# Substitutions in a minibinder against the Escherichia coli X polypeptide

The target was the X polypeptide of Escherichia coli.

Target sequence: MKKWMLAICLMFINEICHATDCFDLAGRDYKIDPDLLRAISWKESRYRVNAIGINPVTGYGSGLMQVDSQHFNELARYGIKPEHLTTDPCMNIYTGAYYLAIAFKKWGVSWEAVGAYNAGFRKTERQNQRRLAYASDVYRIYTGIKSSKGIRIPATKKSLPEINSVQNN

Starting binder: MTELEKRLLNKNPRKIMMYMYFLPLLNEEGSGFSEESAKEFVEIFNEKERKILKKIFEEMKKRKGSKDISEEDRKERIDTALKFLK

Predicted structure:
């Protein structure tokens, strides 16, 4: 049996497996559903560890969670360099989860706060529309992830449901 | 970062980000600090690291208060966390 060769092949695919492990770890530490973190990562980068999302107005997003370049000075004070955010999936996921957790502290555990991960906290009609659109996309991906695990989401919800952070697998 | 913080965090993603997350709980009124949050934070670290964290918290207690929290309230929160750092 070629168990070592199977392990080597899985190590080449392992970027996705490592990201999955860190979603669960960060979700547990921040009390955020790890599948919400996965849904955000899919929306932001389609699970691409090295993604760069250039925005001429706001800068750019880096990696799995598209960590915004506006945060780089703060992160650098703790030894996190921008290149870590595209080469270390666990660093990227924990960093993204941190900023989502900040949004939850600021606006409560809510889909509006999920929208703020992308569009910030400014109370304007434009930013409100961006937050709602983002949150709706993430919710759609989130329910897709749950469905793939055989978890039923009530079909009668017309608005975004309350987010519950207690379920980690 | 101080030398103690560098030793504590050791470029570890989990430790760095949870430290950044916990500091405002100590230093800002209305931040959501609780005894449970302090216990959970301390449990991230092993016994050797907890000795470093204890020293960091003892040094923080010496700092003056700010607009964000009274000196007395901040010290009380730090003392709560110190209970878990025997």
């Amino acid at each position: 049996m070629k168990k070592w060769m199977l392990a080597i092949c899985l190590m080449f695919i392992n970027e996705i497996c490592h990201a999955t492990d860190c979603f669960d770890l960060a979700g547990r530490d921040y009390k955020i559903d790890p599948d919400l973190l996965r849904a955000i990562s899919w929306k932001e980068s389609r699970y691409r560890v090295n993604a760069i999302g250039i925005n001429p107005v706001t800068g750019y997003g880096s990696g799995l969670m598209q960590v915004d370049s506006q945060h780089f000075n703060e992160l650098a004070r703790y030894g996190i360099k921008p290149e870590h955010l595209t080469t270390d999936p666990c660093m990227n996921i924990y960093t993204g989860a941190y900023y989502l957790a900040i949004a939850f502290k600021k606006w409560g555990v809510s889909w509006e706060a999920v929208g703020a991960y992308n569009a910030g906290f400014r109370k304007t009609e434009r930013q409100n529309q961006r937050r709602l659109a983002y949150a709706s996309d993430v919710y759609r991906i989130y329910t897709g992830i749950k469905s793939s695990k055989g978890i039923r989401i009530p079909a009668t919800k017309k608005s975004l449901p309350e987010i519950n952070s207690v379920q980690n697998n | 970062m101080t030398e103690l913080e560098k030793r504590l965090l050791n470029k570890n993603p989990r430790k760095i980000m949870m430290y950044m997350y916990f500091l405002p709980l100590l230093n800002e009124e209305g931040s959501g600090f609780s005894e449970e949050s302090a216990k959970e934070f301390v449990e991230i670290f092993n016994e050797k690291e907890r000795k470093i964290l204890k020293k960091i918290f003892e040094e923080m207690k010496k700092r003056k208060g700010s607009k964000d929290i009274s000196e007395e309230d901040r010290k009380e929160r730090i003392d709560t966390a110190l209970k878990f750092l025997k």

All structures and binding outcomes here were computer predictions, not measurements.

## 1. Met17Leu, Pro24Asp, Lys55Glu

In the binder's second helix, Met17 lay against target Leu75, Tyr94, Thr95 and Tyr98, while Pro24 grazed target Lys105. Binder Lys55 had no lasting contact. The mutant ranked higher and became the parent.

Leu17 exchanged target Leu75 for Ile80, and its backbone hydrogen-bonded to target Tyr30. Asp24 hydrogen-bonded to target Tyr98 and touched Ile102, and binder Glu28 gained a salt bridge to target Lys105. The helix may have seated better, though no single substitution could be credited.

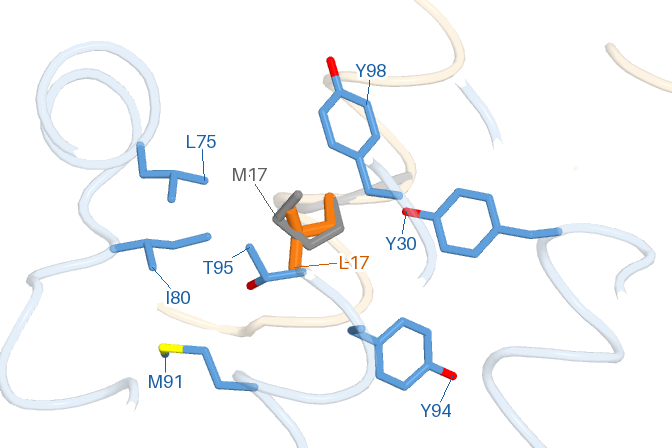
Met17Leu (old side chain gray, new orange) among target residues in blue, including Tyr30, Ile80, Tyr94 and Tyr98. Each close-up shows one of several predicted models, with close polar atoms joined by dashes; the discussion ignores those that don't recur across predictions.

## 2. Arg50Lys

Arg50, in the binder's fourth helix, did not engage the target. Predicted binding was essentially unchanged, and the parent was kept. Lysine preserved the charge and also found no partner, probably explaining the tolerance, although binder Ile16 lost contact with target Tyr78.

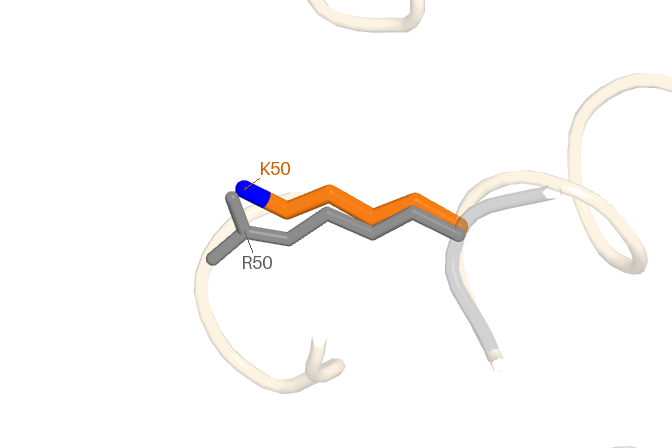
Arg50Lys, with no target residue near enough to draw.

## 3. Pro13Tyr, Leu23Val, Glu36His

Binder Pro13 touched only target Met91, Leu23 brushed target Tyr78, and Glu36 had no stable partner. The modelled interaction got stronger, and all three substitutions were carried forward.

Tyr13 spread across target Ile80, Cys90, Met91 and Tyr94, whereas Val23 and His36 held no contacts. Binder Asp24 traded its hydrogen bond for a salt bridge to target Lys105. An aromatic ring covering a largely nonpolar patch was the likeliest benefit, though it was not tested alone.

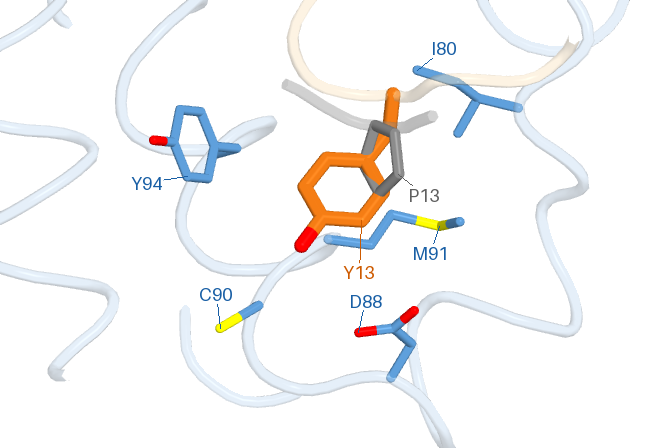
Pro13Tyr beside target Ile80, Cys90, Met91 and Tyr94.

## 4. Lys11Leu, Tyr13Pro, Leu25Glu

Binder Lys11 sat in a loop without target contacts, Tyr13 covered the patch around target Met91, and binder Leu25 skimmed target Lys105. This mutant scored far below the parent. Pro13 retained only Met91, and binder Ile16 lost target Tyr78 and Ile80. Leu11 and Glu25 contributed no new contacts, so the missing ring was the main suspect.

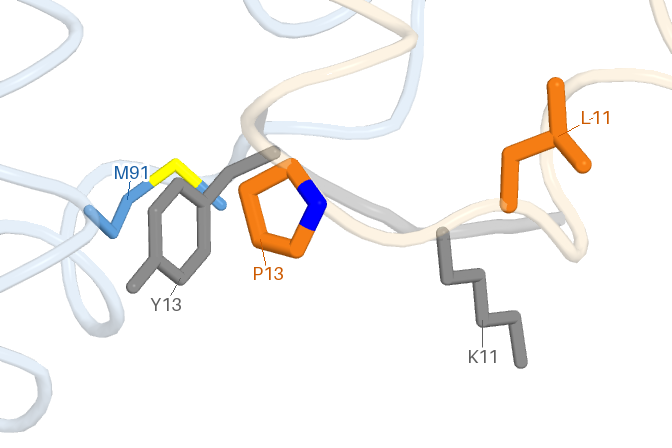
Tyr13Pro and Lys11Leu with target Met91, the parent overlaid on the new pose.

## 5. Ile16Val

Binder Ile16 rested on target Tyr78 and Ile80. The mutant was a poorer predicted binder. Valine reached both residues but, being one carbon smaller, probably filled the space less snugly.

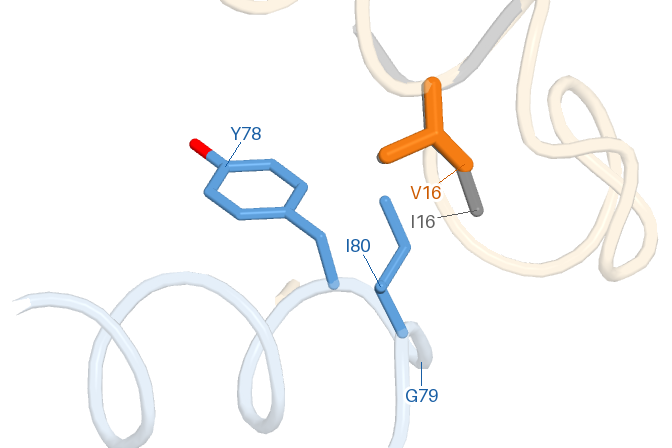
Ile16Val near target Tyr78, Gly79 and Ile80.

## 6. Tyr21Phe

Binder Tyr21 nestled among target Tyr30, Tyr98, Ala101 and Ile102. The mutant ranked about level with the parent and was not adopted. Phenylalanine kept the same partners, suggesting that the ring mattered more than its hydroxyl.

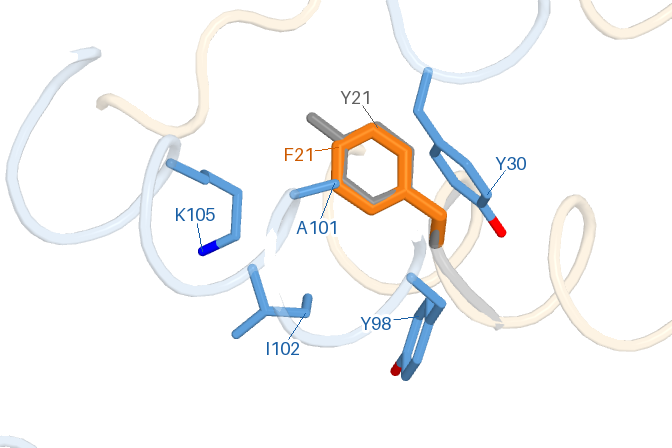
Tyr21Phe among target Tyr30, Tyr98, Ala101 and Ile102.

## 7. Glu28Phe

From a binder loop, Glu28 formed a salt bridge with target Lys105. The substitution weakened the modelled interaction. Phe28 leaned on target Lys106 instead, and binder Tyr21 lost target Ile102. Beside these lysines, nonpolar contact seemed a poor exchange for a complementary charge.

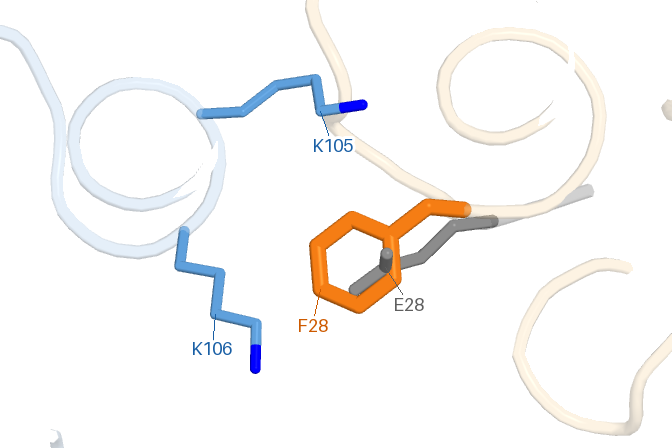
Glu28Phe beside target Lys105 and Lys106.

## 8. Tyr19Gly, Met20Ile, Ser31Gln

Binder Tyr19 and Met20 both touched target Tyr78, with Met20 also reaching target Glu74 and Tyr98. Loop residue Ser31 met target Lys105. The mutant ranked far lower and could not be placed reliably, leaving its contacts unknown. Glycine may have destabilized the helix, or branched isoleucine may have fitted worse than flexible methionine.

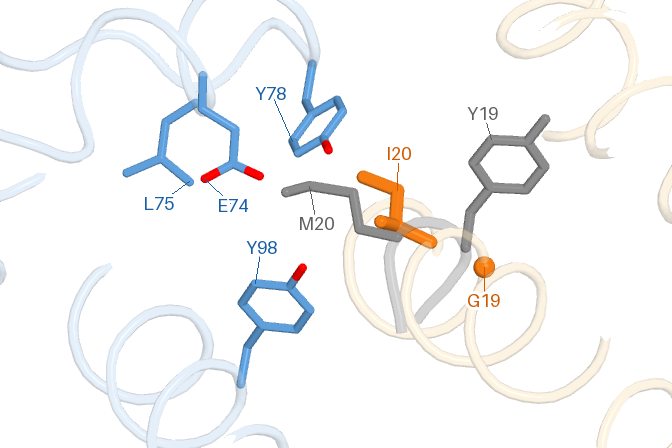
Met20Ile and Tyr19Gly with target Glu74, Leu75, Tyr78 and Tyr98.

## 9. Tyr13Phe, Arg14Ile, Met20Trp

Binder Tyr13 and Arg14 shared target Tyr94, Arg14 also paired with target Asp29, and Met20 lay among target Glu74, Tyr78 and Tyr98. Predicted binding was much worse. No trustworthy pose emerged, so the lost charge and tryptophan's bulk remained only possible causes.

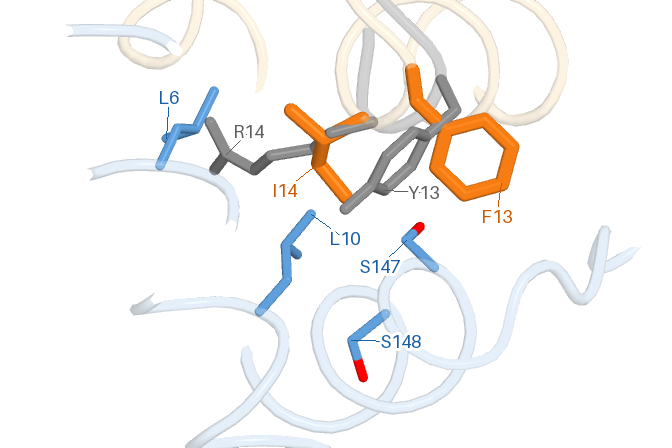
Arg14Ile and Tyr13Phe with target Leu6, Leu10, Ser147 and Ser148, the parent overlaid on the new pose.

## 10. Tyr21Val

The ring of binder Tyr21 spanned target Tyr30, Tyr98, Ala101 and Ile102. With valine, the design scored far below the parent. Val21 reached only the tyrosines, and binder Leu17 lost its backbone hydrogen bond. Since phenylalanine had been tolerated, the site appeared to need a ring's size and reach.

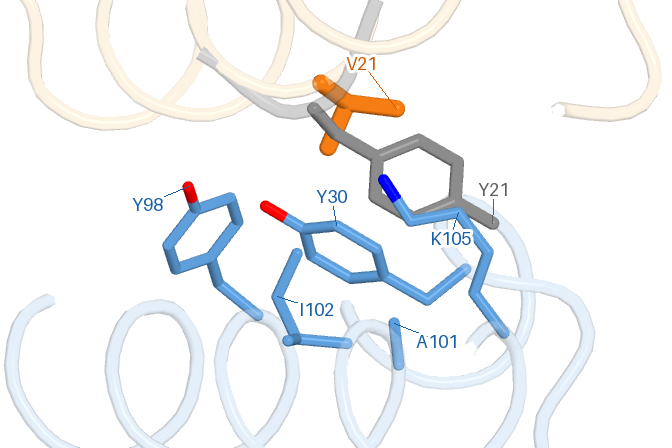
Tyr21Val among target Tyr30, Tyr98, Ala101 and Ile102.

## 11. Leu17Met, Asp24Pro, Ser31Gly

Binder Leu17 contacted target Tyr30, Ile80, Tyr94, Thr95 and Tyr98. Binder Asp24 and Ser31 met target Lys105, and Asp24 also touched Ile102. The modelled interaction became much weaker.

Met17 lost target Ile80, Pro24 and Gly31 disengaged, and binder Glu28 lost its salt bridge. Proline, lacking a backbone NH, may have distorted the helix near target Lys105, but the three effects were inseparable.

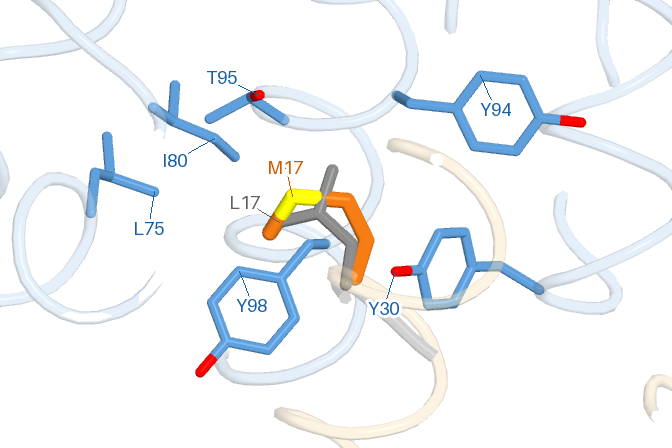
Leu17Met with target Tyr30, Leu75, Ile80, Tyr94 and Tyr98.

## 12. Met18Tyr

Binder Met18 lay along target Asp29 and Tyr30. The mutant was predicted to bind far worse. Tyr18 hydrogen-bonded to the Asp29 backbone but gave up methionine's packing. Binder Arg14 approached the like-charged target Arg28, and binder Asp24 lost its contacts, suggesting that the rigid ring displaced the helix.

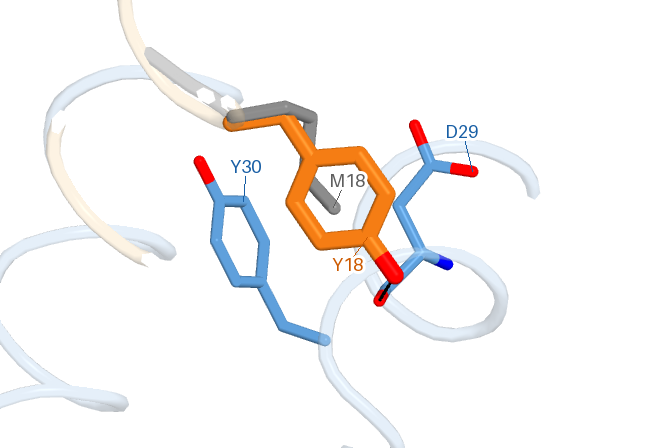
Met18Tyr beside target Asp29 and Tyr30.

## 13. Asp24Thr

Binder Asp24 touched target Ile102 and formed a salt bridge with Lys105. The mutant ranked slightly higher and became the parent. Thr24 kept only Ile102, so the contacts did not explain the gain. Perhaps its methyl group suited that nonpolar neighbour better than a carboxylate did.

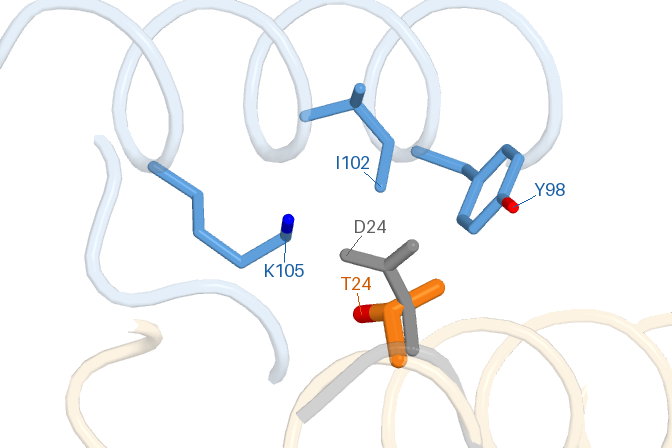
Asp24Thr near target Tyr98, Ile102 and Lys105.

## 14. Arg14Lys, Leu17Met, Tyr19Phe

Binder Arg14 paired with target Asp29, Leu17 sat against target Ile80, Tyr94, Thr95 and Tyr98, and Tyr19 touched target Tyr78. The result was a much poorer predicted binder.

Lys14 lost the salt bridge, and binder Met18 also left Asp29. Met17 added target Leu75 but lost the hydrogen bond to Tyr30, while Phe19 kept Tyr78. Lysine may have lacked arginine's reach, though the other substitutions could have contributed.

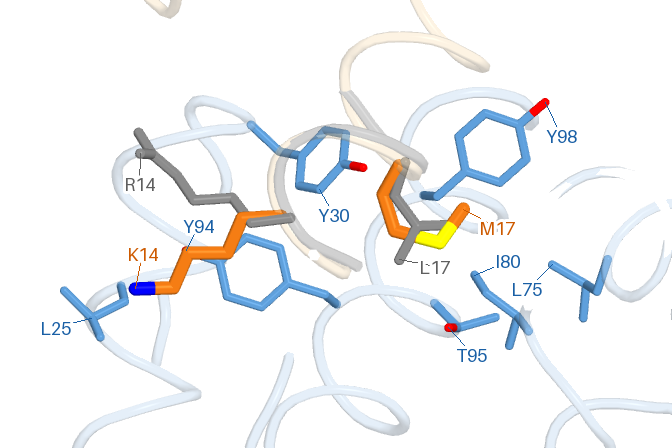
Leu17Met and Arg14Lys with target Leu25, Tyr30, Leu75 and Tyr94.

## 15. Tyr13Phe

Binder Tyr13 covered target Ile80, Cys90, Met91 and Tyr94. Removing its hydroxyl ranked the design lower. Phe13 kept all those partners, while binder Glu28 switched from target Lys105 to Lys106. The hydroxyl apparently mattered, but the local contacts did not show why.

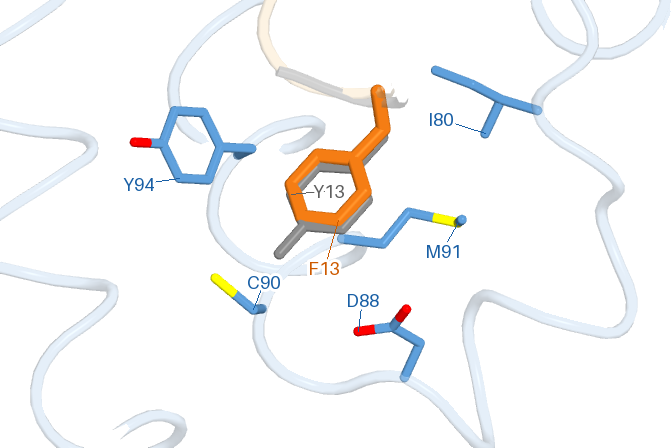
Tyr13Phe with target Ile80, Asp88, Cys90, Met91 and Tyr94.

## 16. Leu17Tyr, Tyr21Ile, Glu40Gln

Binder Leu17 and Tyr21 both met target Tyr30 and Tyr98, and Glu40, in the third helix, formed a salt bridge with target Lys31. The mutant scored far below the parent.

Tyr17 hydrogen-bonded to target Thr95 but lost the bond to Tyr30. Ile21 lost target Ala101 and Ile102 while touching Lys105, and Gln40 held Lys31 by a hydrogen bond alone. Binder Tyr13 and Ile16 both left target Ile80, possibly crowded out by Tyr17.

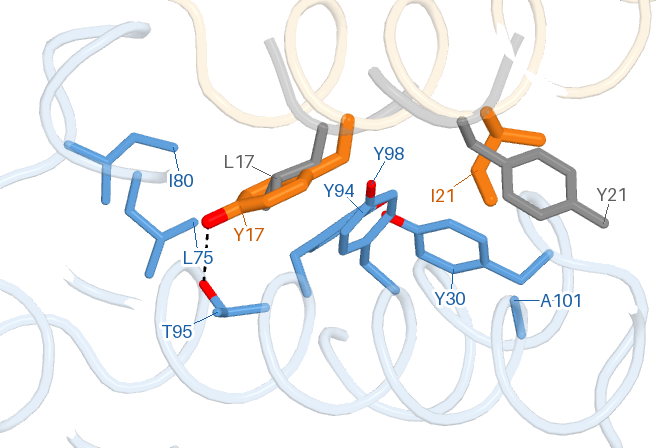
Leu17Tyr and Tyr21Ile among target Tyr30, Ile80, Thr95, Tyr98 and Ala101.

## 17. Tyr13Ile, Ile16Lys, Tyr21Phe

Binder Tyr13 and Ile16 shared target Ile80, while Tyr21 stretched from target Tyr30 to Ile102. Predicted binding fell sharply. Ile13 touched only target Met91, Lys16 kept its packing and hydrogen-bonded to the target Tyr78 backbone, and Phe21 added target Lys105. Because Tyr21Phe alone was neutral, the likelier costs were the lost ring at 13 and a charge beside nonpolar Ile80.

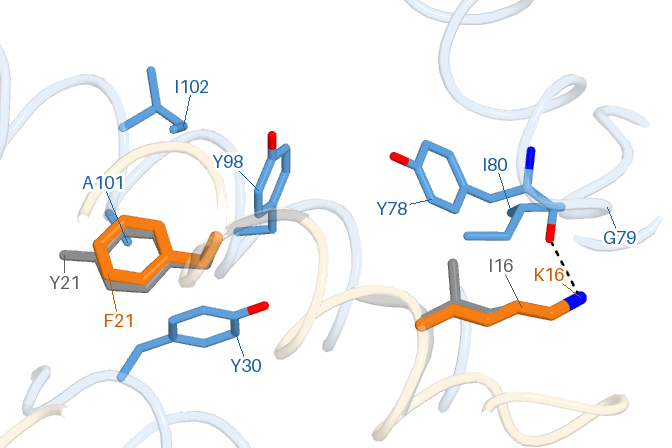
Tyr21Phe and Ile16Lys with target Tyr30, Tyr78, Ile80 and Tyr98.

## 18. Tyr13Pro, Val23Leu, Thr24Pro

Binder Tyr13 occupied the patch around target Met91, Val23 had no regular partner, and Thr24 touched target Ile102. The mutant ranked far lower. Pro13 kept only Met91, Leu23 grazed target Tyr78, and Pro24 lost contact. Binder Glu28 lost its salt bridge, and Arg14 neared target Arg28. The two prolines probably loosened the helix's hold at both ends.

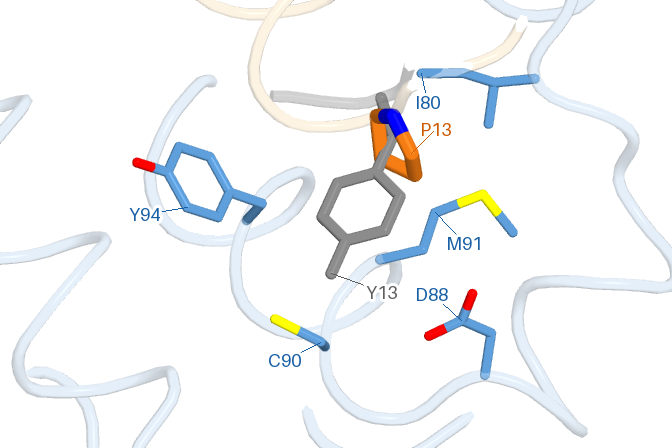
Tyr13Pro beside target Ile80, Cys90, Met91 and Tyr94.

## The resulting design and what the target favored

Mutant 13 was the best design and was predicted to bind far better than the start, with a confidently modelled interface. It carried Pro13Tyr, Met17Leu, Leu23Val, Pro24Thr, Glu36His and Lys55Glu.

Final binder: MTELEKRLLNKNYRKILMYMYFVTLLNEEGSGFSEHSAKEFVEIFNEKERKILKEIFEEMKKRKGSKDISEEDRKERIDTALKFLK

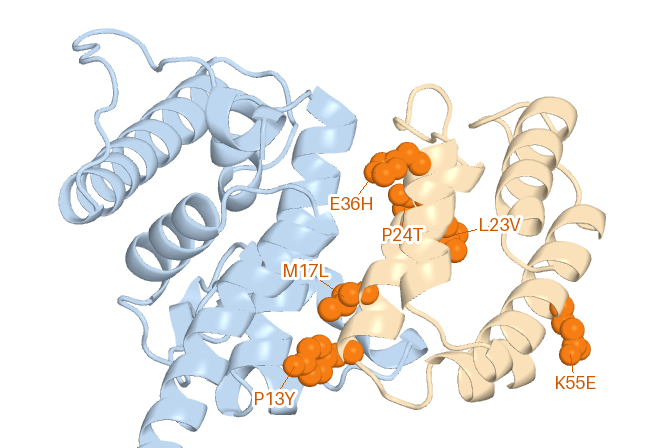
The final complex, with the target pale blue, the binder pale orange and side chains differing from the start as orange spheres.

The predictions favored a binder helix laid across the target's tyrosine-rich surface, with rings at binder positions 13 and 21. Tyrosine was preferred at 13, while tyrosine or phenylalanine served at 21. Between them, isoleucine beat valine at 16 and methionine beat tyrosine at 18. Leu17, Tyr19 and Met20 completed the binder's packing face, though they were varied only in combinations. At 24, threonine had a slight edge over aspartate.

Around this core, the favored design paired binder Arg14 with target Asp29, binder Glu28 with target Lys105, and binder Glu40 with target Lys31; only Glu28 was tested alone. The predictions argued against breaking these pairs, shrinking either ring, or trading close packing for a hydrogen bond. Less directly, they also disfavored a bulky ring at 17, a charge at 16, and proline or glycine in the contact helix.